How can a small helical protein cover a surface where oily and charged side chains sit side by side? That is the problem posed by this site on an archaeal DUF86 domain-containing protein. Its helices and an adjoining loop present aromatic and aliphatic groups next to lysine, aspartate and arginine, so a binder has to bury nonpolar surface while leaving each charge a partner or access to water.

Target sequence: MRFNMKRKDQYSRKLEFIIDKISILPDNIEENIFYIDALFYRLQVSINVAMDVIAMLCKDLGITVRDDYSNIDDLESLNIFQKDLLKHLRRLNGLRNVLVHRYNKIEEERIIQEKKNFVDNLKKFVKDVEKVINERLQLSK

Starting design, a 77-residue minibinder: GAEDVDVDALSLDELMAFFHRYKDTPELKRSKRLRRRAKRAFRRYLAGATTSGEEFGATYALDVLQEIDEAADAANQ

Structure prediction before any mutation:
């Protein structure tokens, strides 16, 4: 089954969006509520787009698209990604309620403490998806 | 209210506090003029940014303001 260049561009735009939102991470975010809001917004929109990419991968691999956790589970069963990446994706997806609703100060503080780790996991996600697209979804010239 | 604030006269810290206070409010959603003024103020600070923190904050605010504009434009079509 051939992967066309228009579809590759759709993936690339979404992956570039994620990188653009997480590429800057200043040192003193926790000292300013405005910067905490900026961090949580950037994580939220990056995770949302990452779940869209997961759904696109399911569709392109012949898997029925379902909810985000189910999509991650189905991709895990194919053994095309490293096991640790999908564990990280589940964890990232689990942050969405805290990032949007902001009702749990303890969980917010945990996200702030782990922010570099979440950013690194999103960067790894982007790199691993690019590899899968290139190796499994054969480019059309 | 928010319409009475001279956003062009605010320091960056004051502008960030203004944005934090109003970003989820009906006042900001209803007033394209207020959003245009806020965008202009944040663009000015972004153009003069000397730290990654200033860039991080100003681009966040501009992104959110643009999303509100796009949602408002879609609702009017």
């Amino acid at each position: 089954m051939r992967f066309n260049m228009k579809r590759k561009d759709q993936y690339s735009r979404k992956l570039e969006f994620i990188i653009d939102k997480i590429s800057i991470l200043p040192d003193n975010i926790e000292e300013n509520i405005f910067y905490i809001d900026a961090l949580f917004y950037r994580l939220q929109v990056s995770i949302n787009v990452a779940m869209d990419v997961i759904a696109m991968l399911c569709k392109d691999l012949g898997i029925t698209v379902r909810d985000d956790y189910s999509n991650i589970d189905d991709l895990e069963s194919l053994n095309i990604f490293q096991k640790d990446l999908l564990k990280h994706l589940r964890r990232l997806n689990g942050l969405r309620n805290v990032l949007v609703h902001r009702y749990n100060k303890i969980e917010e503080e945990r996200i702030i403490q782990e922010k570099k780790n979440f950013v690194d996991n999103l960067k790894k996600f982007v790199k691993d998806v690019e590899k899968v697209i290139n190796e499994r979804l054969q480019l059309s010239k | 209210g928010a319409e009475d604030v001279d956003v062009d006269a605010l320091s960056l810290d004051e502008l960030m506090a203004f944005f934090h206070r109003y970003k989820d409010t009906p006042e900001l959603k209803r007033s394209k003029r207020l959003r245009r003024r806020a965008k202009r103020a944040f663009r000015r600070y972004l153009a003069g940014a000397t730290t990654s923190g200033e860039e991080f904050g100003a681009t966040y605010a501009l992104d959110v303001l643009q999303e509100i504009d796009e949602a408002a434009d879609a609702a009017n079509q």

All structures and outcomes here are computer predictions, and none has been confirmed by experiment. Each variant is compared with the template, meaning the best design so far, and its swaps carry forward only if it ranks higher. Swapped residues always belong to the binder.

Q: What does Ser52→Met + Glu67→Phe do?

A: Both sit on the binder's fourth helix. Ser52 grazes target Ile24 and Pro26, while Glu67 packs against target Tyr41 and hydrogen-bonds to it. The variant ranks far lower and has no reliable placement on the target. The loss of a polar partner for Tyr41, or added bulk at either position, could be responsible.

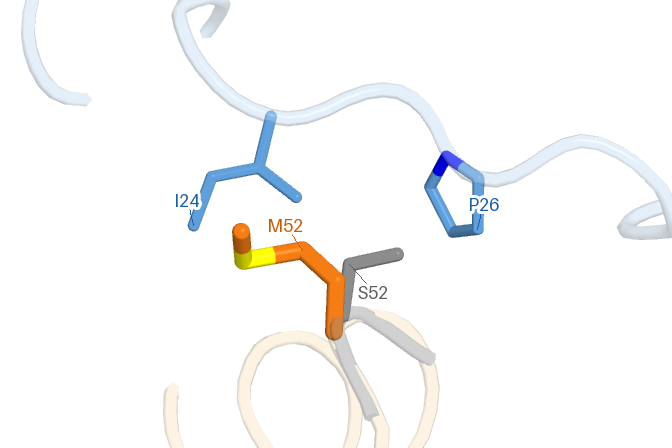
Ser52→Met laid onto the template's pose near target Ile24 and Pro26, with the old side chain gray, the new one orange and target residues blue. Each close-up shows one of several predicted models, with close polar atoms joined by dashes; the text follows the consensus of the predictions, so the two can differ.

Q: How does Phe42→Val + Asp63→Gly fare?

A: Binder Phe42, on the third helix, just reaches target Phe34. Asp63, on the fourth, forms a salt bridge with target Lys21 and rests against Tyr41. The modelled interface deteriorates sharply, leaving the binder's position uncertain. Glycine cannot make that bridge and tends to loosen helices, though the smaller valine might also unsettle the binder's fold.

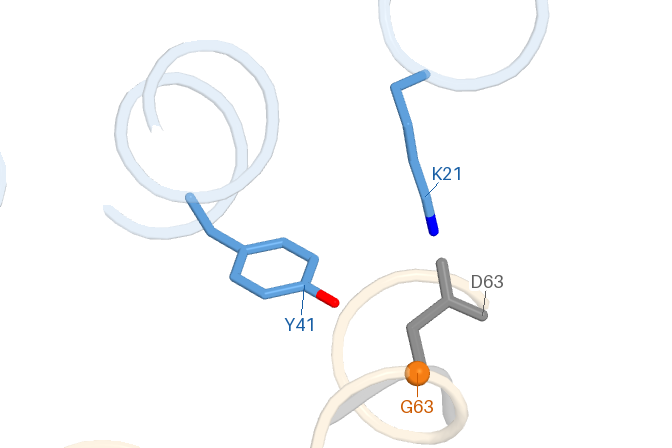
Asp63→Gly with target Lys21 and Tyr41.

Q: What about Gly53→Tyr + Tyr60→Leu?

A: On the fourth helix, the Gly53 backbone hydrogen-bonds to target Tyr35, and Tyr60 lies across target Phe34, Asp37, Ala38 and Tyr41. This variant ranks much lower, with no dependable arrangement of the two chains. Leucine may cover too little of the ring's footprint, or the new tyrosine may crowd a close approach.

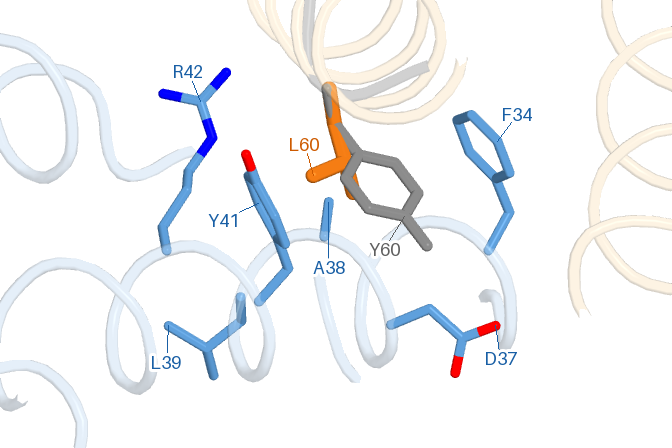
Tyr60→Leu laid onto the template's pose, near target Phe34, Asp37, Ala38 and Tyr41.

Q: What follows from His20→Met + Glu54→Asp?

A: His20, on the first helix, touches target Ile33 and hydrogen-bonds to Asp37. Glu54, on the fourth, brushes target Tyr35. The modelled interface deteriorates, and its geometry becomes unclear. Methionine cannot replace histidine's bond to the carboxylate, a plausible cause that this pair does not isolate.

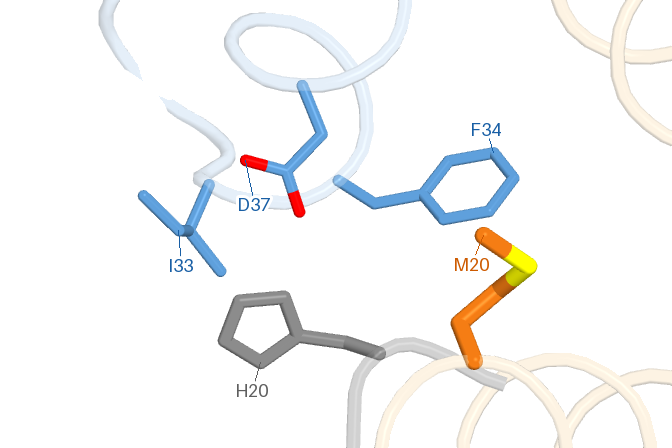
His20→Met laid onto the template's pose, near target Ile33, Phe34 and Asp37.

Q: Where does Lys23→Arg + Asp63→Leu rank?

A: Lys23, on the first helix, has marginal contact with target Asp37, while Asp63 meets target Lys21 and Tyr41. The variant ranks far lower and cannot be placed with confidence. Leucine, unlike glycine, suits a helix, so the missing charge is a reasonable explanation for both Asp63 results. Each includes a second swap, however.

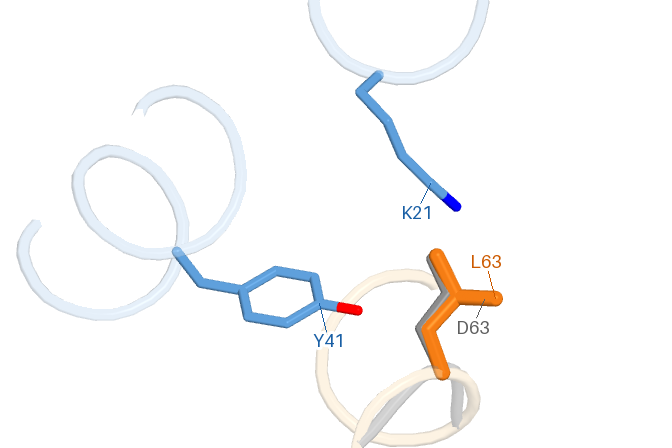
Asp63→Leu laid onto the template's pose, near target Lys21 and Tyr41.

Q: What does Met16→Leu do alone?

A: Met16 reaches from the first helix to target Phe34 and Tyr35. With leucine the design ranks lower, and no clear binding geometry emerges. Both side chains are hydrophobic, which suggests that shape matters: flexible, unbranched methionine may fit against these rings more easily.

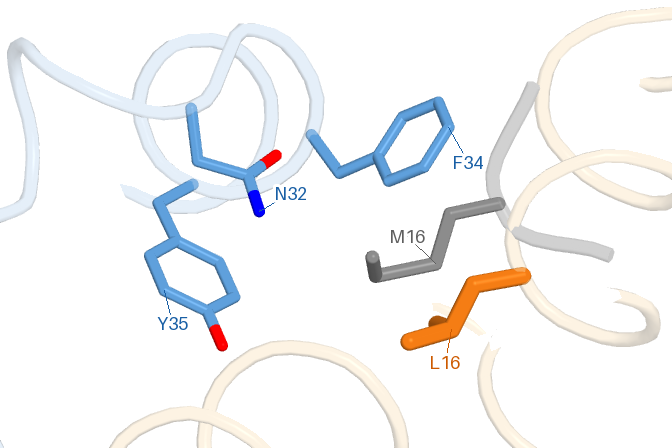
Met16→Leu with target Asn32, Phe34 and Tyr35.

Q: How does Ala47→Arg + Glu55→Arg compare?

A: Ala47, on the third helix, has no consistent target contact, and Glu55, on the fourth, leans on target Ile24. The ranking is essentially unchanged, so the template stays. Arg47 also finds no regular partner, while Arg55 gives up Ile24 and skims target Arg42. Both positions appear tolerant, even of a change in charge.

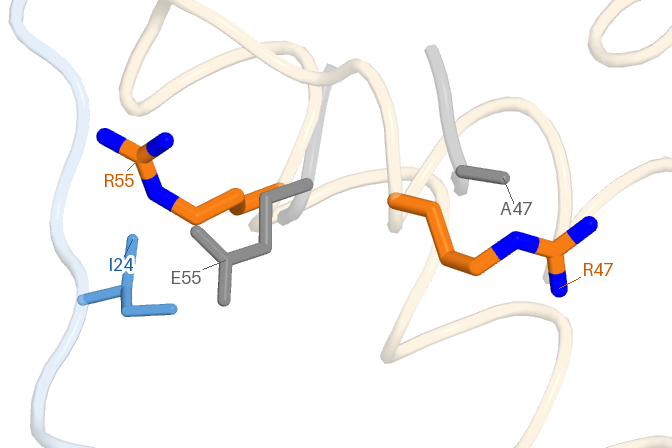
Ala47→Arg + Glu55→Arg with target Ile24.

Q: What happens with Met16→Leu + Glu67→Ala?

A: Met16 contacts target Phe34 and Tyr35, and Glu67 offers target Tyr41 both packing and a hydrogen bond. The modelled interface deteriorates, and the binder's placement is unresolved. Leucine at 16 gives a similar decline alone, so there is no clear sign that trimming Glu67 adds a cost.

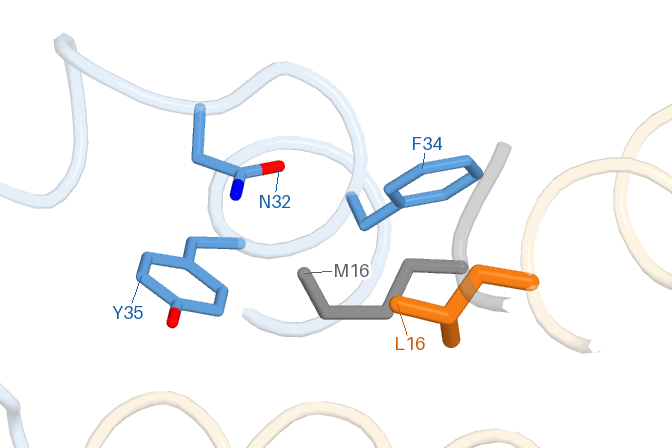
Met16→Leu beside target Asn32, Phe34 and Tyr35.

Q: And Tyr60→Leu + Glu67→Met?

A: Tyr60 covers target Phe34, Asp37 and Ala38, and shares target Tyr41 with Glu67. The variant ranks far lower, without a trustworthy model of its contacts. Both variants containing Leu60 fall steeply, which points toward a need for the broad aromatic side chain, although neither tests it alone.

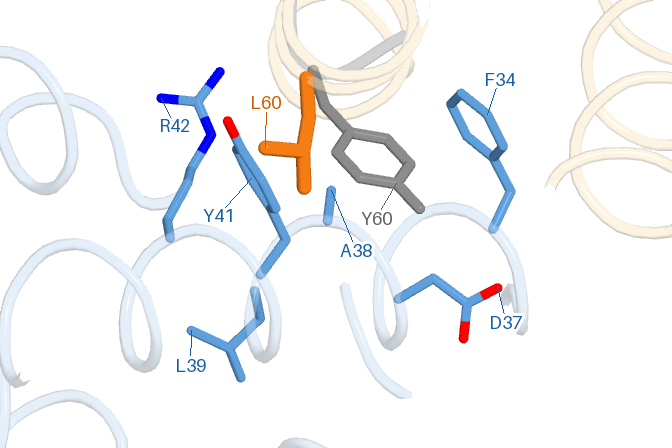
Tyr60→Leu overlaid on the template's pose, beside target Phe34, Asp37, Ala38 and Tyr41.

Q: What is the effect of Tyr60→Arg + Asp63→Pro?

A: These binder residues both meet target Tyr41, with Tyr60 extending to Phe34, Asp37 and Ala38, and Asp63 pairing with Lys21. The modelled interface deteriorates severely, and the chains find no convincing fit. Arginine puts a charge where a ring packs, while proline removes the acid and can kink the helix. Either could suffice.

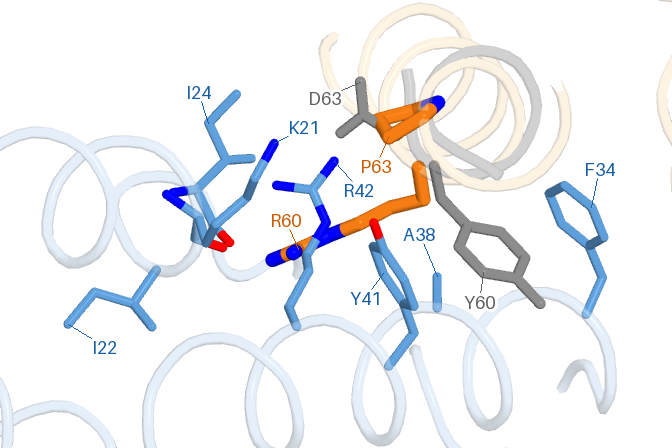
Tyr60→Arg + Asp63→Pro overlaid on the template's pose, near target Lys21, Phe34, Ala38, Tyr41 and Arg42.

Q: How does Gly57→Leu fare?

A: Gly57, on the fourth helix, makes only faint contact with target Phe34 and Tyr35. The variant ranks higher and becomes the template. Leu57 packs against both rings, probably filling space that glycine leaves empty. Its binder neighbours adjust: His20 gains contact with target Phe34 as Phe19 loses it, and target Tyr35 loses both Met16's packing and Gly53's backbone hydrogen bond. The added burial appears to outweigh those losses.

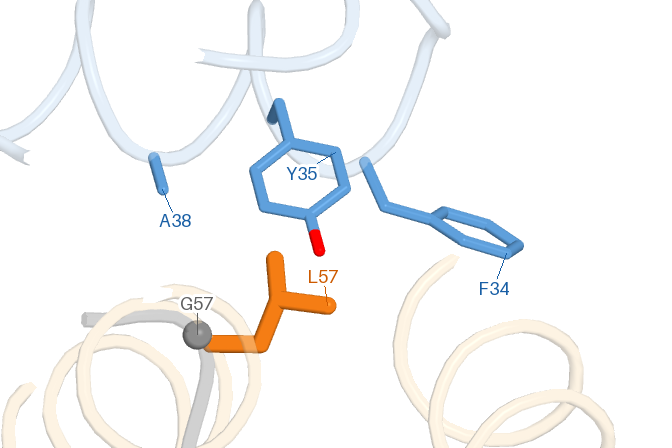
Gly57→Leu with target Phe34, Tyr35 and Ala38.

Q: What does Phe56→Tyr do?

A: Phe56, on the fourth helix, nestles among target Leu25, Pro26, Ile29, Tyr35, Ala38, Leu39 and Arg42, and its backbone hydrogen-bonds to Arg42. The ranking holds about level, and the template keeps phenylalanine. Tyr56 occupies much the same pocket and adds a hydrogen bond to the backbone of target Leu39. That bond may only repay the cost of taking a hydroxyl out of water.

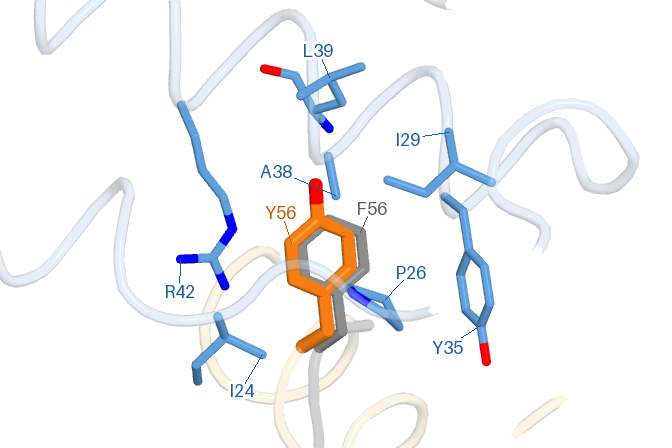
Phe56→Tyr among target Ile24, Pro26, Ile29, Tyr35, Ala38, Leu39 and Arg42.

Q: What about Asp13→Glu + Ser52→Glu?

A: Asp13, on the first helix, grazes target Phe34, and Ser52 grazes target Pro26. The modelled interface improves, and both swaps enter the template. The glutamates keep those light contacts, with Glu52 also brushing target Asp27, while binder Asp63 now lies near the like-charged target Asp20. These contacts do not explain the gain. Glutamate's greater preference for helices may contribute at either position.

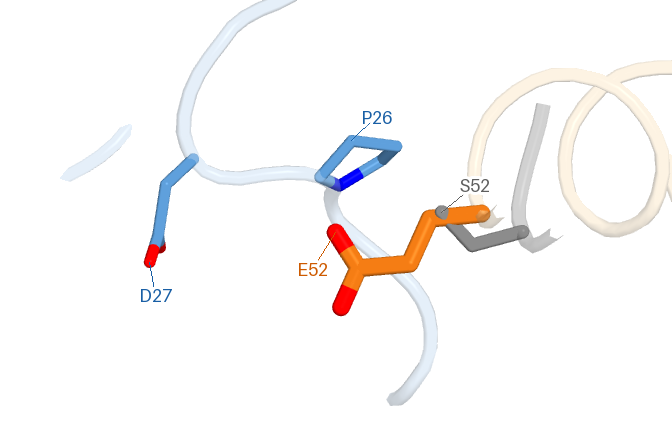
Ser52→Glu with target Pro26 and Asp27.

Q: Where does Glu54→Asp + Glu67→Ile rank?

A: Glu54 just reaches target Tyr35, and in this template Glu67 rests on target Tyr41 without a hydrogen bond. The pair ranks higher and is carried forward. Asp54 and Ile67 touch those respective rings only lightly, but binder Asp63 gains a hydrogen bond to Tyr41 and is no longer close to target Asp20. The benefit may therefore be indirect, and it cannot be assigned to either swap.

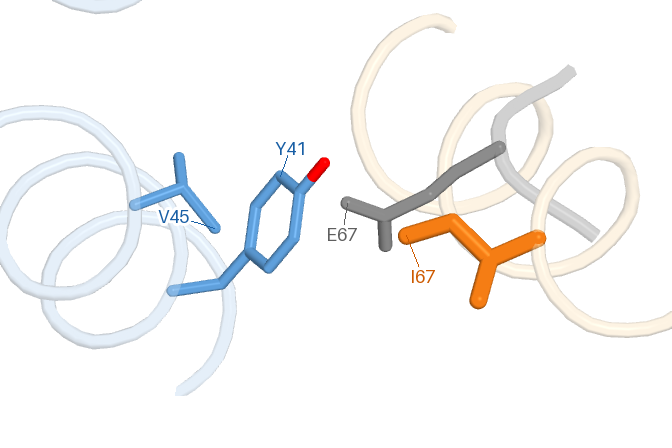
Glu67→Ile with target Tyr41 and Val45.

Q: What follows from Gly53→Phe + Phe56→Glu?

A: Gly53 skims target Pro26 and Tyr35, while Phe56 fills the pocket between the target's loop and helix. The variant ranks far lower, with no well-defined position on the target. Putting a carboxylate in this largely oily pocket is probably costly, even with target Arg42 nearby. A ring at 53 may also clash.

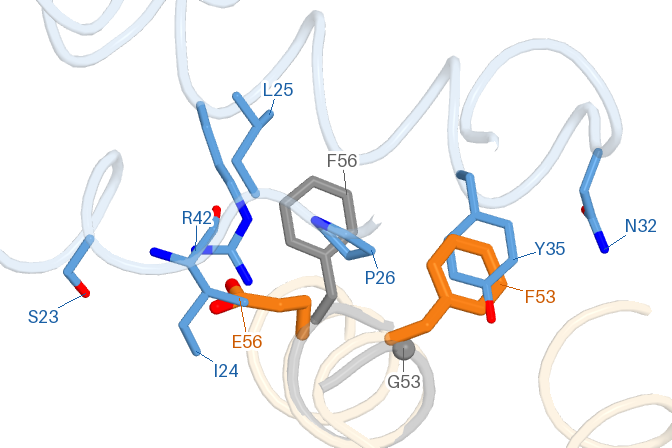
Gly53→Phe + Phe56→Glu laid onto the template's pose, near target Ile24, Pro26, Tyr35 and Arg42.

Q: How does Ala17→Ile + Ile67→Met compare?

A: Ala17, on the first helix, has slight contact with target Phe34, as Ile67 does with target Tyr41. The modelled interface deteriorates. Both new side chains pack more fully against their respective rings, so the contacts do not account for the decline. Isoleucine's branching may suit the first helix less well than alanine does.

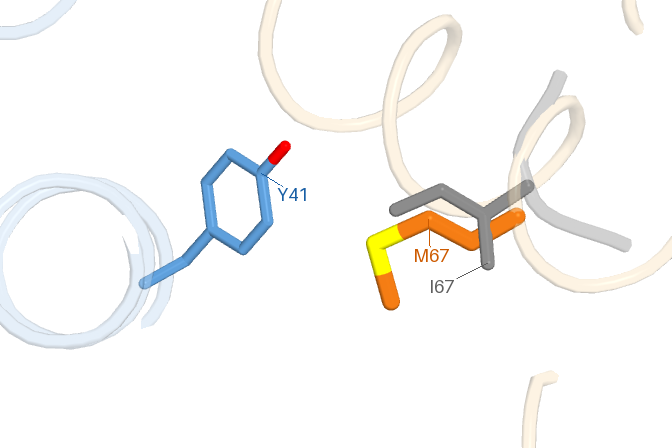
Ile67→Met with target Tyr41.

Q: What happens with Ala17→Glu + Leu57→Met?

A: Ala17 sits at the fringe of target Phe34, and Leu57 lies against Phe34 and Tyr35. This variant ranks much lower. Met57 still meets both rings, and Glu17 now presses on Phe34. A charge against that nonpolar ring may be unfavorable, or methionine may fit less snugly than leucine. Both variants that enlarge Ala17 decline, but neither isolates it.

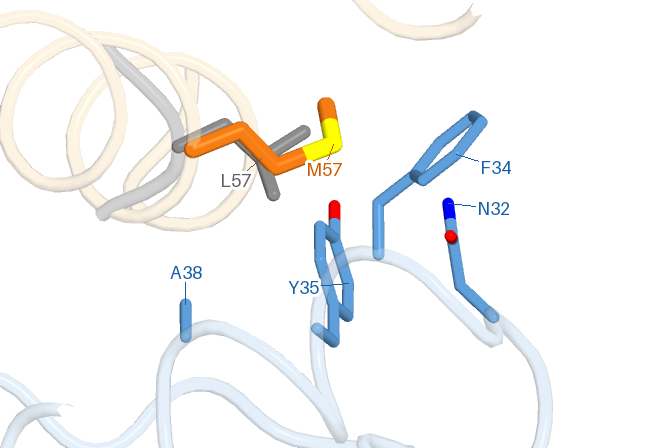
Leu57→Met with target Asn32, Phe34, Tyr35 and Ala38.

Q: Which design ranks highest overall?

A: It is the template carrying Asp13→Glu + Ser52→Glu + Glu54→Asp + Gly57→Leu + Glu67→Ile. It ranks far higher than the start, and its interface is predicted with confidence.

Final sequence: GAEDVDVDALSLEELMAFFHRYKDTPELKRSKRLRRRAKRAFRRYLAGATTEGDEFLATYALDVLQIIDEAADAANQ

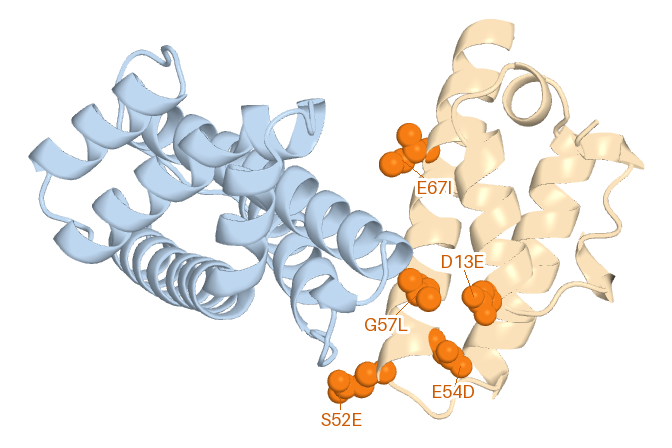
The whole final complex, with the target pale blue, the binder pale orange and side chains that differ from the start as orange spheres.

Q: What does this target want from a binder?

A: The predictions favor a hydrophobic core on the fourth helix. Position 56 suits phenylalanine or tyrosine, seated among target Ile24, Pro26, Ile29, Tyr35, Ala38, Leu39 and Arg42. Leucine at 57 covers target Phe34 and Tyr35 and is the only gain traced to a single swap. Tyrosine at 60 spans target Asp37, Ala38 and Tyr41, with binder Val64 also meeting Tyr41. From the first helix, methionine is preferred to leucine at 16, against target Phe34.

Around this core, the favored design supplies polar partners: Asp63 for target Lys21 and Tyr41, His20 for target Asp37, and Thr59 for target Arg42. Positions 47 and 55 look permissive, and 67 need not be acidic.

With the caution that most swaps come in pairs, the predictions argue against removing the rings at 56 or 60, losing the acid at 63 or the hydrogen bond at 20, putting proline within the fourth helix, and adding bulk at 17 or 53.